The starting design is a 78-residue minibinder modelled against a WYL domain-containing protein from Pseudomonadota. Every structure and binding outcome here is computed rather than measured.

Target sequence: MPTKILLEAIARKNCIEAVYNRSAVKLAPHILYTRHGEIYLDAVTMAREGKPPREVKIGSFKVTGLSEVALAPDGFRTQPVFEPEAERYAGVTLFAIEP

Starting binder: MDVFELFFAYQLRRLRRVPESASEEELERALENLFRNNPEFVASVGDPPSPEELARFRRDAYRIFRRLLRRRRRRRAA

A model of the two together, with the target as the first chain:
């Protein structure tokens, strides 16, 4: 079920809320892709346990590790730290944010 | 628009080897290759999906691809 929510969030540029490694996170999802037979989401963390991050970074989240995934009302803009041409996405992109 | 329609439209735009004049069989083959090459994605459309849910998803995907192809042809003709 989280796949549909993640696709919607990327398409609409909405944040998501989820639990990852037993921590509540709010993410700005940018791209879904595969890595060695697993689906990954690269997203910018907007909050962890309700606190904003010290710095803006793109992180990799194994989709099977995301639980309680829900669309957040918050929108976001494509973050400059996202490099759509990075080699890790070449040939394995499932769905990516578009300008 | 349904979120899966957005996903399949995205995928169709990225299929370099599917020309505007592609036959229905060529599109179906491209869709089957997409599913075959992304088994993790197909598995993730449910919790996990039943065989019946997978069959419905595949039928819906084929229907969406056919619709998008018809729209592409109409734009070209206009």
């Amino acid at each position: 079920m989280p796949t549909k929510i993640l696709l919607e969030a990327i398409a609409r540029k909405n944040c998501i809320e989820a639990v990852y490694n037993r921590s509540a996170v709010k993410l700005a999802p940018h791209i879904l892709y595969t890595r060695h037979g697993e689906i990954y989401l690269d997203a910018v963390t907007m909050a962890r346990e309700g606190k904003p991050p010290r710095e803006v970074k793109i992180g990799s989240f194994k989709v099977t590790g995301l639980s309680e995934v829900a669309l957040a009302p918050d929108g976001f803009r494509t973050q400059p730290v996202f490099e759509p041409e990075a080699e890790r996405y070449a040939g394995v992109t499932l769905f990516a944010i578009e300008p | 628009m349904d979120v899966f329609e957005l996903f399949f439209a995205y995928q169709l735009r990225r299929l370099r080897r599917v020309p505007e004049s592609a036959s229905e069989e060529e599109l179906e083959r491209a869709l089957e290759n997409l599913f075959r090459n992304n088994p993790e994605f197909v598995a993730s459309v449910g919790d996990p999906p039943s065989p019946e849910e997978l069959a419905r998803f595949r039928r819906d995907a084929y229907r969406i691809f056919r619709r998008l192809l018809r729209r592409r042809r109409r734009r070209r003709a206009a």

Two binder helices meet the target. On helix 1, V3, F4 and F7 gather around the target's helical L7, while Y10 and Q11 follow its L94–A96 strand and R13 pairs with its E98. On helix 2, E40 lies against target G37 and I39, F41 spans target T3, L7 and L94, and S44 hydrogen-bonds to target T3. Each candidate is built on the current lead, the best design so far, and compared with it.

Is E40T likely to strengthen binding?

Result: Yes, a large gain is predicted, and this becomes the current lead. Threonine stays against target I39 and trades G37 for T34. A compact, uncharged side chain probably suits this partly hydrophobic patch better than glutamate, whose charge is costly to shield from water.

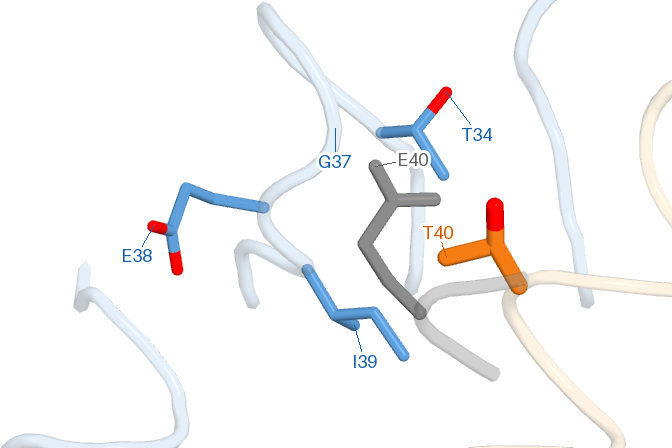
E40T, with the old side chain gray, the new one orange, and target T34, G37, E38 and I39 blue. These views use one predicted model apiece and draw its polar contacts as dashes; only those that persist from model to model count as bonds in the text.

Is F7I/Y10R/R17I a gain, a loss or neutral?

Result: A large predicted loss. In the lead, these helix 1 residues cover target L7 and the T93–A96 stretch and form a salt bridge to E98. The candidate cannot be placed reliably, so its contacts are unknown and no single substitution can be blamed.

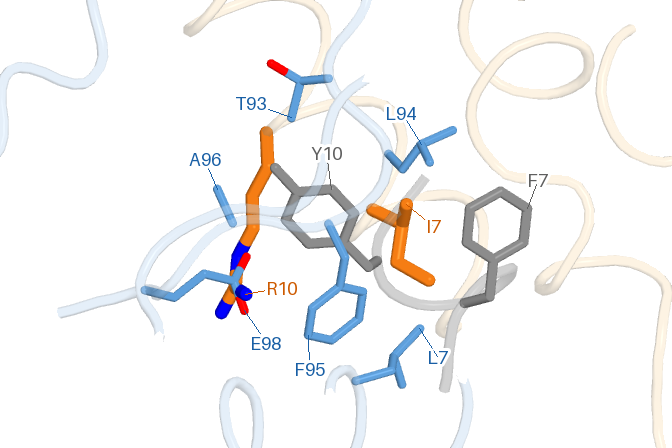
Y10R and F7I overlaid on the lead's pose, near target L7, T93–A96 and E98.

Is the interaction likely to be reinforced by R13Y?

Result: No, it is predicted to be badly undermined. Binder R13 offers a positive charge to target E98, which tyrosine cannot do. No dependable pose emerges after this substitution alone, suggesting that the salt bridge helps anchor helix 1.

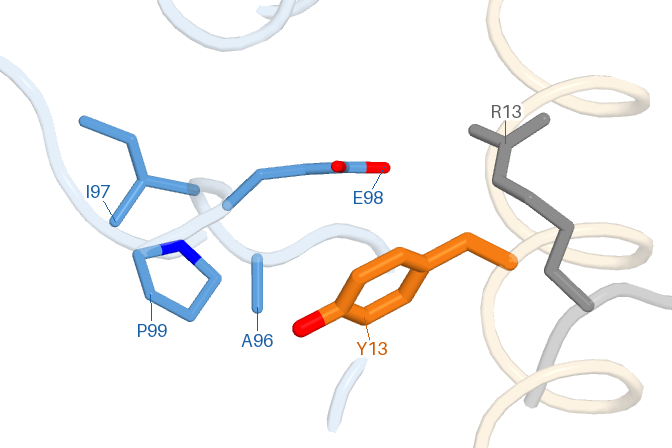
R13Y beside target A96, I97, E98 and P99.

Does T40A/F41R help or harm binding?

Result: It harms predicted binding considerably. Neither new residue keeps a stable contact, and binder S44 loses its hydrogen bond to target T3. Shortening one side chain and replacing a neighbouring ring with a charge probably strips helix 2 of much of its nonpolar grip.

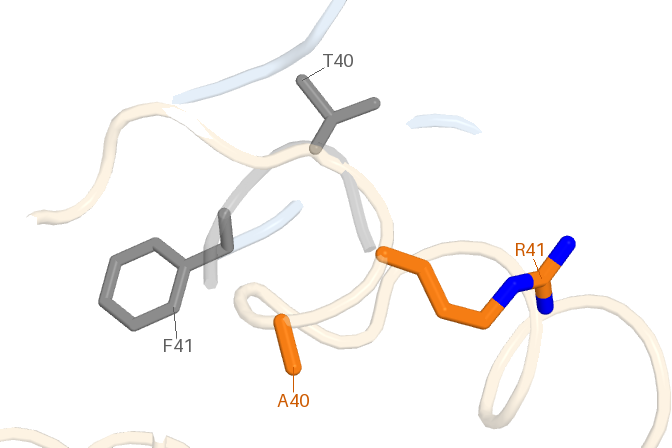
T40A and F41R, with the old binder overlaid on the new pose.

Should we expect tighter binding from Q11N?

Result: No, much weaker binding is predicted. Glutamine hydrogen-bonds to the backbone of target L94, whereas asparagine only grazes that residue. The amide is the same but the side chain is one carbon shorter, so reach is the likely problem.

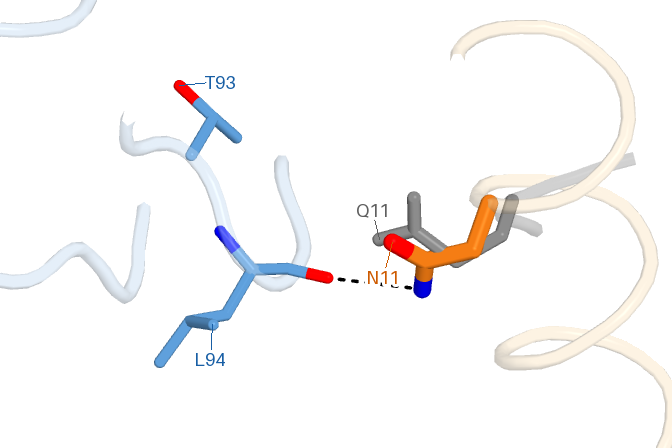
Q11N next to target T93 and L94.

Does M1N/V3T count as a gain, a loss or neutral?

Result: Neutral in the prediction, so the lead stays. Binder position 1 has no lasting contact before or after. Threonine at position 3 keeps valine's contact with target K4 but lets go of L7, apparently at little cost.

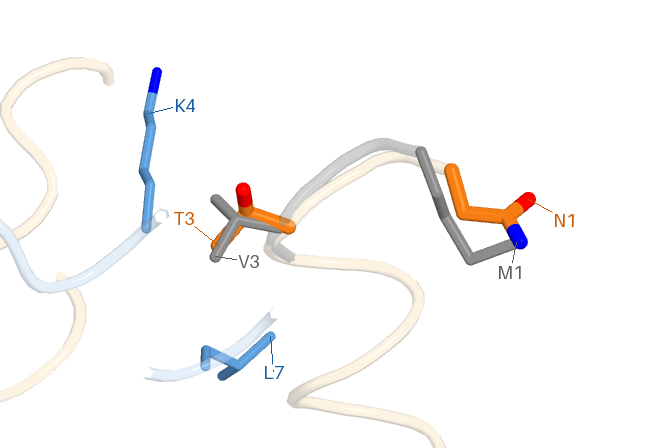
M1N and V3T, with target K4 and L7.

Is Q11H/R14Q/N37A likely to reinforce the interaction?

Result: No, the modelled interaction is about the same, and the lead is kept. Histidine preserves the hydrogen bond to target L94's backbone, and binder Q14 bonds to target E98 instead of T93. Alanine gives up binder N37's bonds to the target backbone at G91 and T93. These changes may offset one another.

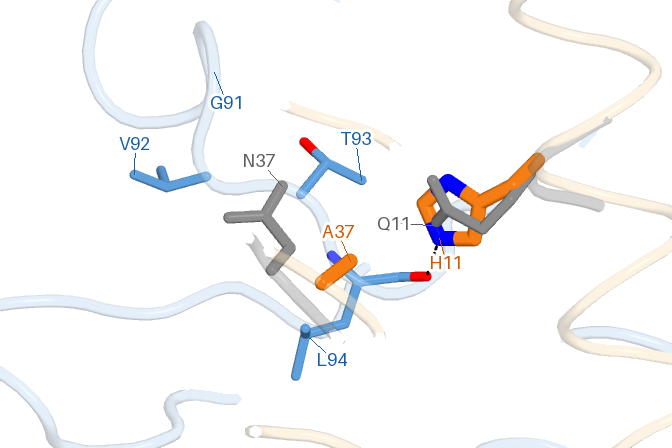
Q11H and N37A along target G91–L94.

Is F7W/Y10R/R36Q helpful or harmful?

Result: Very harmful, by prediction, with no trustworthy pose. Binder R36 only brushes target G91 in the lead, so the likelier causes are the extra bulk at position 7 or the loss of Y10's ring from the target strand.

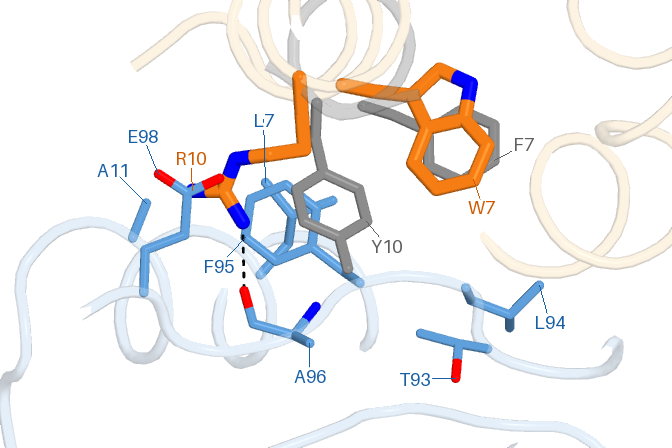
F7W and Y10R near target L7, A11, T93–A96 and E98.

Is L6E/R14S/N33Y likely to strengthen binding?

Result: No, it is predicted to weaken sharply. Binder E6 gains a salt bridge to target R12, and Y33 bonds to the backbone of target V92. But S14 releases target T93, binder Y10 loses its bond to target A96, and binder R17 parts from target E98. The new contacts seem not to repay these losses.

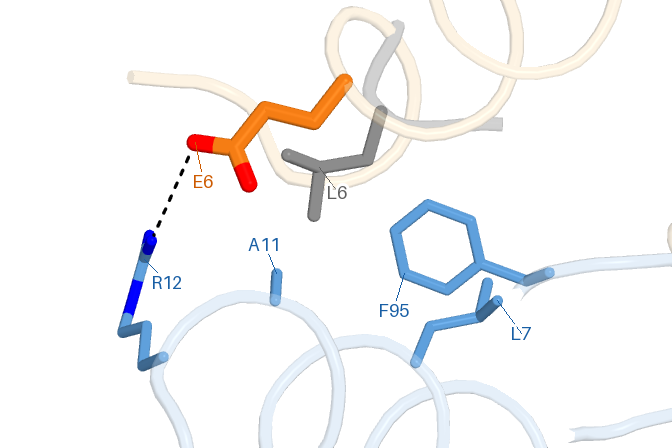
L6E among target L7, A11, R12 and F95.

How should Y10F/D47E be labelled: gain, loss or neutral?

Result: A predicted gain, and both substitutions carry forward. Phenylalanine covers the same target residues as tyrosine, T93–A96 and E98, without the hydrogen bond to A96, suggesting that the ring matters more than the hydroxyl. Binder Q11 adds a bond to target T93's backbone. Loop position 47 has no stable contact either way, though its contribution cannot be separated.

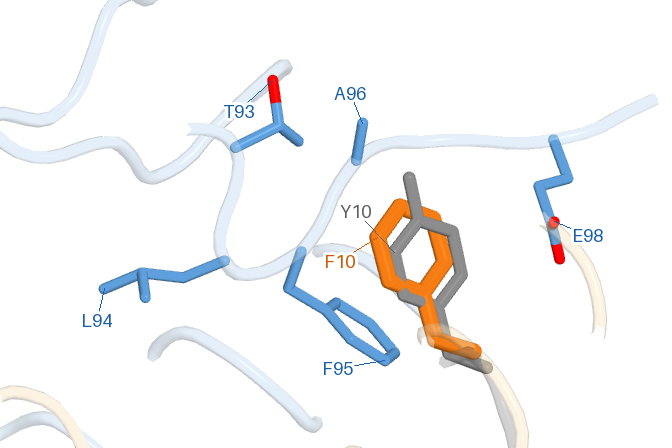
Y10F against target T93–A96 and E98.

Will R13Y/N37Y reinforce the interaction?

Result: No, it is expected to suffer badly. Binder Y13 forfeits the salt bridge to target E98 and merely skims P99. Binder Y37 loses asparagine's bond to target T93's backbone and its contact with L94. Neither ring appears to replace the polar interaction it removes.

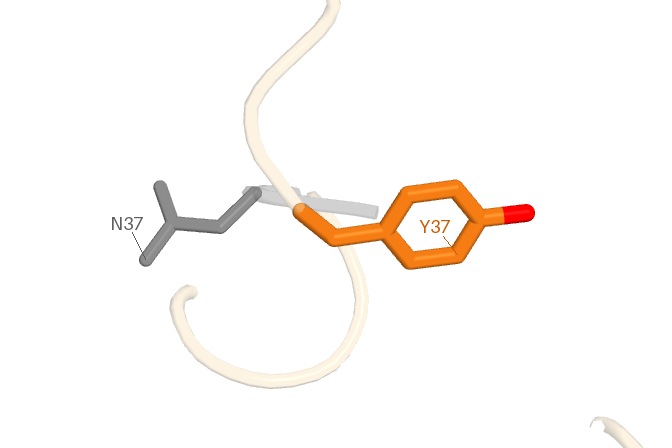
N37Y, with the old binder superimposed on the new pose.

Put plainly, does F7M/N33H help or harm?

Result: It does substantial harm to predicted binding. Binder H33 rests on target G91 as asparagine did, but M7 gives up the ring's contact with target L94 and hardly reaches L7 or F95. Looser packing may contribute, though these modest changes do not fully explain the drop.

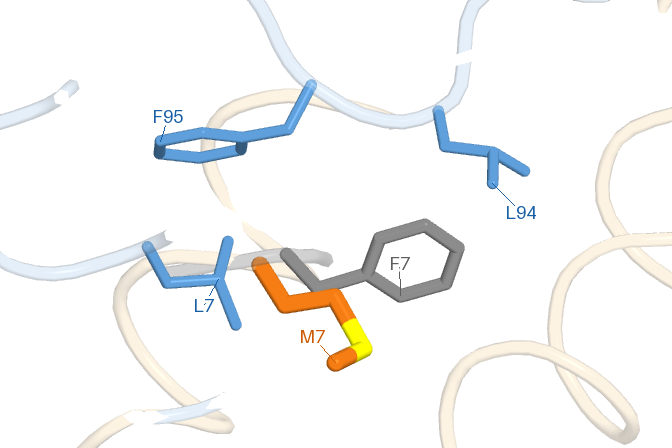
F7M near target L7, L94 and F95.

Is binding likely to be stronger with Q11Y?

Result: No, it is predicted to be far weaker. Tyrosine keeps the hydrogen bond to target T93's backbone but only leans against L94, while binder F41 loses touch with that leucine. The bond to L94 looks important: glutamine and histidine make it, whereas asparagine and tyrosine at this position do not.

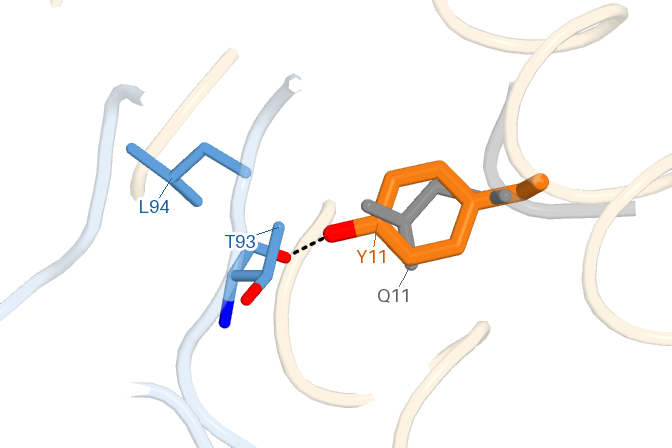
Q11Y beside target T93 and L94.

Is L6A/N33Y/F41M a gain, a loss or neutral?

Result: A large computed loss. The binder shifts: M41 leaves target T3 and L7 for I39 while retaining L94, A6 has little contact, and Y33 bonds to target T93's backbone. Binder F7 and F10 both come away from target L94. Losing the ring at position 41 may unseat the binder, but that effect is not isolated.

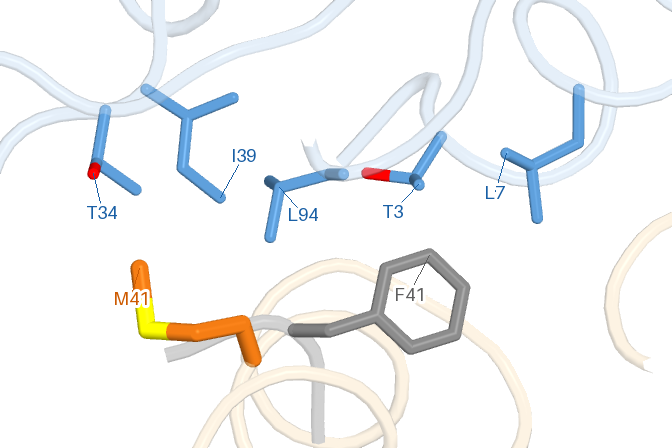
F41M among target T3, L7, T34, I39 and L94.

Is the interaction likely to be reinforced by F7I/F41Y/S44Q?

Result: No, it is heavily undermined in the prediction. Binder I7 touches target L7 rather than L94, and Y41 exchanges target T3 and L7 for T34 and G37. Binder Q44 loses serine's hydrogen bonding to target T3. Together, these changes seem to detach helix 2 from the target's N-terminal helix.

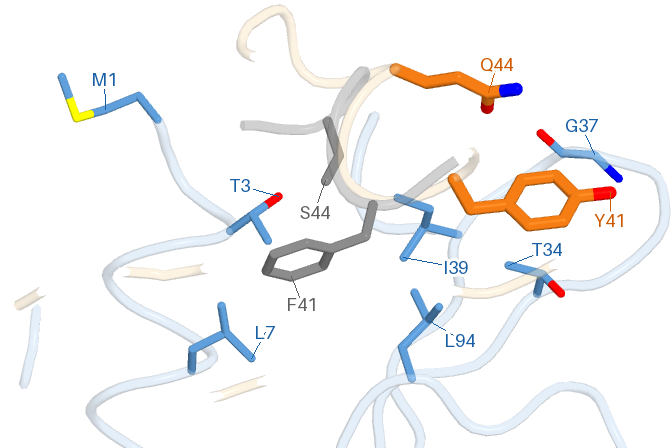
F41Y and S44Q, with target residues including T3, L7, T34, G37 and L94.

Does V3L/R17V help or harm?

Result: It is predicted to harm binding greatly. In the lead, binder V3 nestles against target K4 and L7, and R17 pairs with target E98. Valine cannot keep that salt bridge and leucine may crowd its site, but the candidate's placement is too uncertain to tell which matters.

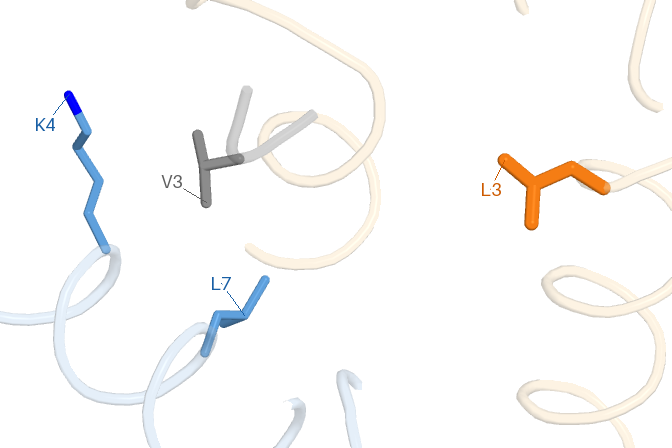
V3L overlaid on the lead's pose beside target K4 and L7.

Is F7M/N33L/F41Y likely to tighten binding?

Result: No, the model points to much weaker binding. Binder M7 and L33 make only glancing contacts, Y41 retains just target L94, and binder T40 leaves target T34 and I39. Tyrosine again fails to hold target T3 and L7, perhaps because its hydroxyl fits poorly there.

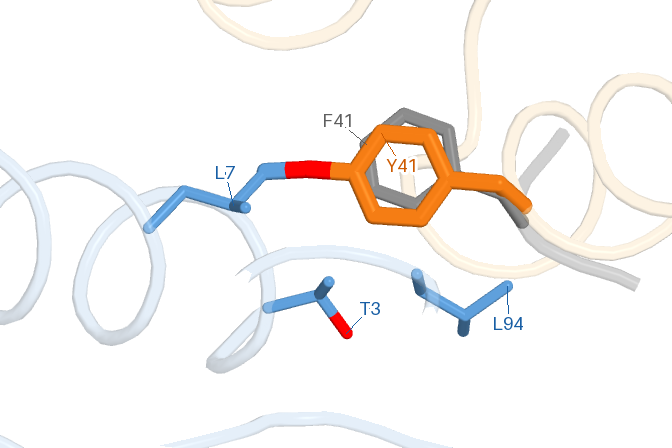
F41Y near target T3, L7 and L94.

Which label fits L6A/F7N/T40I: gain, loss or neutral?

Result: A predicted gain, making this the current lead. Binder N7 replaces nonpolar contact with target L94 by a hydrogen bond to its backbone. Binder I40 keeps target T34 and I39 with a more hydrophobic side chain, while A6 largely withdraws from target F95. The new bond and the greasier contact may both help, but neither is tested alone.

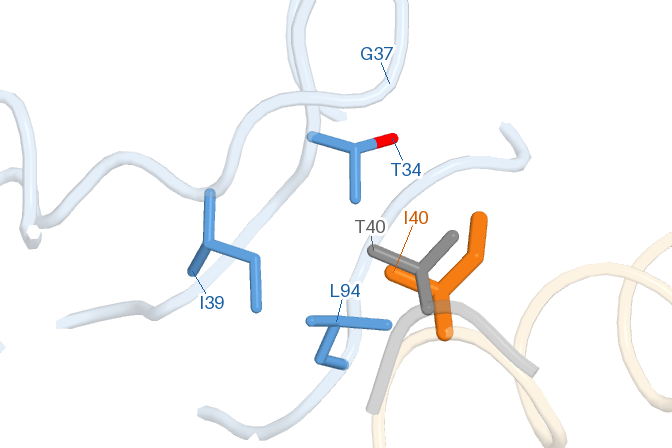
T40I beside target T34, G37, I39 and L94.

Is M1F/S23T likely to reinforce the interaction?

Result: No, predicted binding is essentially unchanged, and the lead stays. Binder F1 lies against target L7, E8 and A11, just as methionine does in the lead, so the ring seems to add little. Loop position 23 has no consistent target contact in either form.

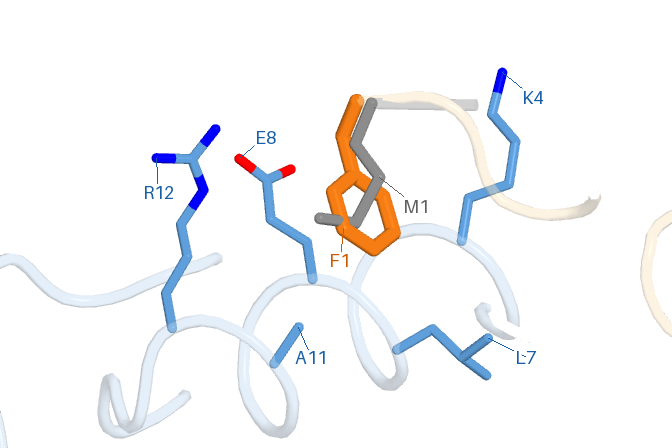
M1F near target K4, L7, E8, A11 and R12.

The best design overall carries L6A/F7N/Y10F/E40I/D47E relative to the start. It is predicted to bind far better, and its interface is modelled with confidence.

Final binder: MDVFEANFAFQLRRLRRVPESASEEELERALENLFRNNPIFVASVGEPPSPEELARFRRDAYRIFRRLLRRRRRRRAA

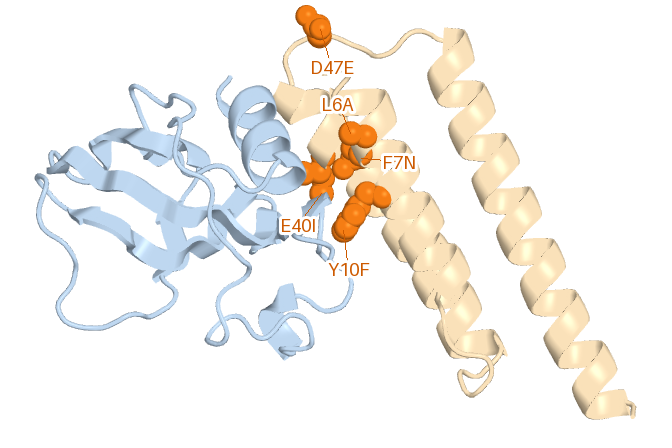
The final complex, with the target pale blue, the binder pale orange and side chains that differ from the start as orange spheres.

What does this target want from a binder? Along its T93–A96 stretch, the predictions favor polar side chains that reach the backbone, as binder N7 and Q11 do, next to an aromatic ring at position 10. They also favor positive charge facing target E98, supplied by binder R13 and R17, with the clearest evidence for R13. On helix 2, they favor an uncharged, branched residue at 40 against target T34 and I39, phenylalanine at 41 against target T3 and L7, and a small hydrogen-bonding serine at 44, although 41 and 44 change only alongside other positions.

The predictions argue against glutamate at binder position 40, asparagine or tyrosine at 11, and giving up the charge at 13. Candidates with arginine at 10 or any tested replacement for F41 also fare poorly, and new contacts elsewhere do not appear to compensate when the hold on the target's strand and E98 loosens.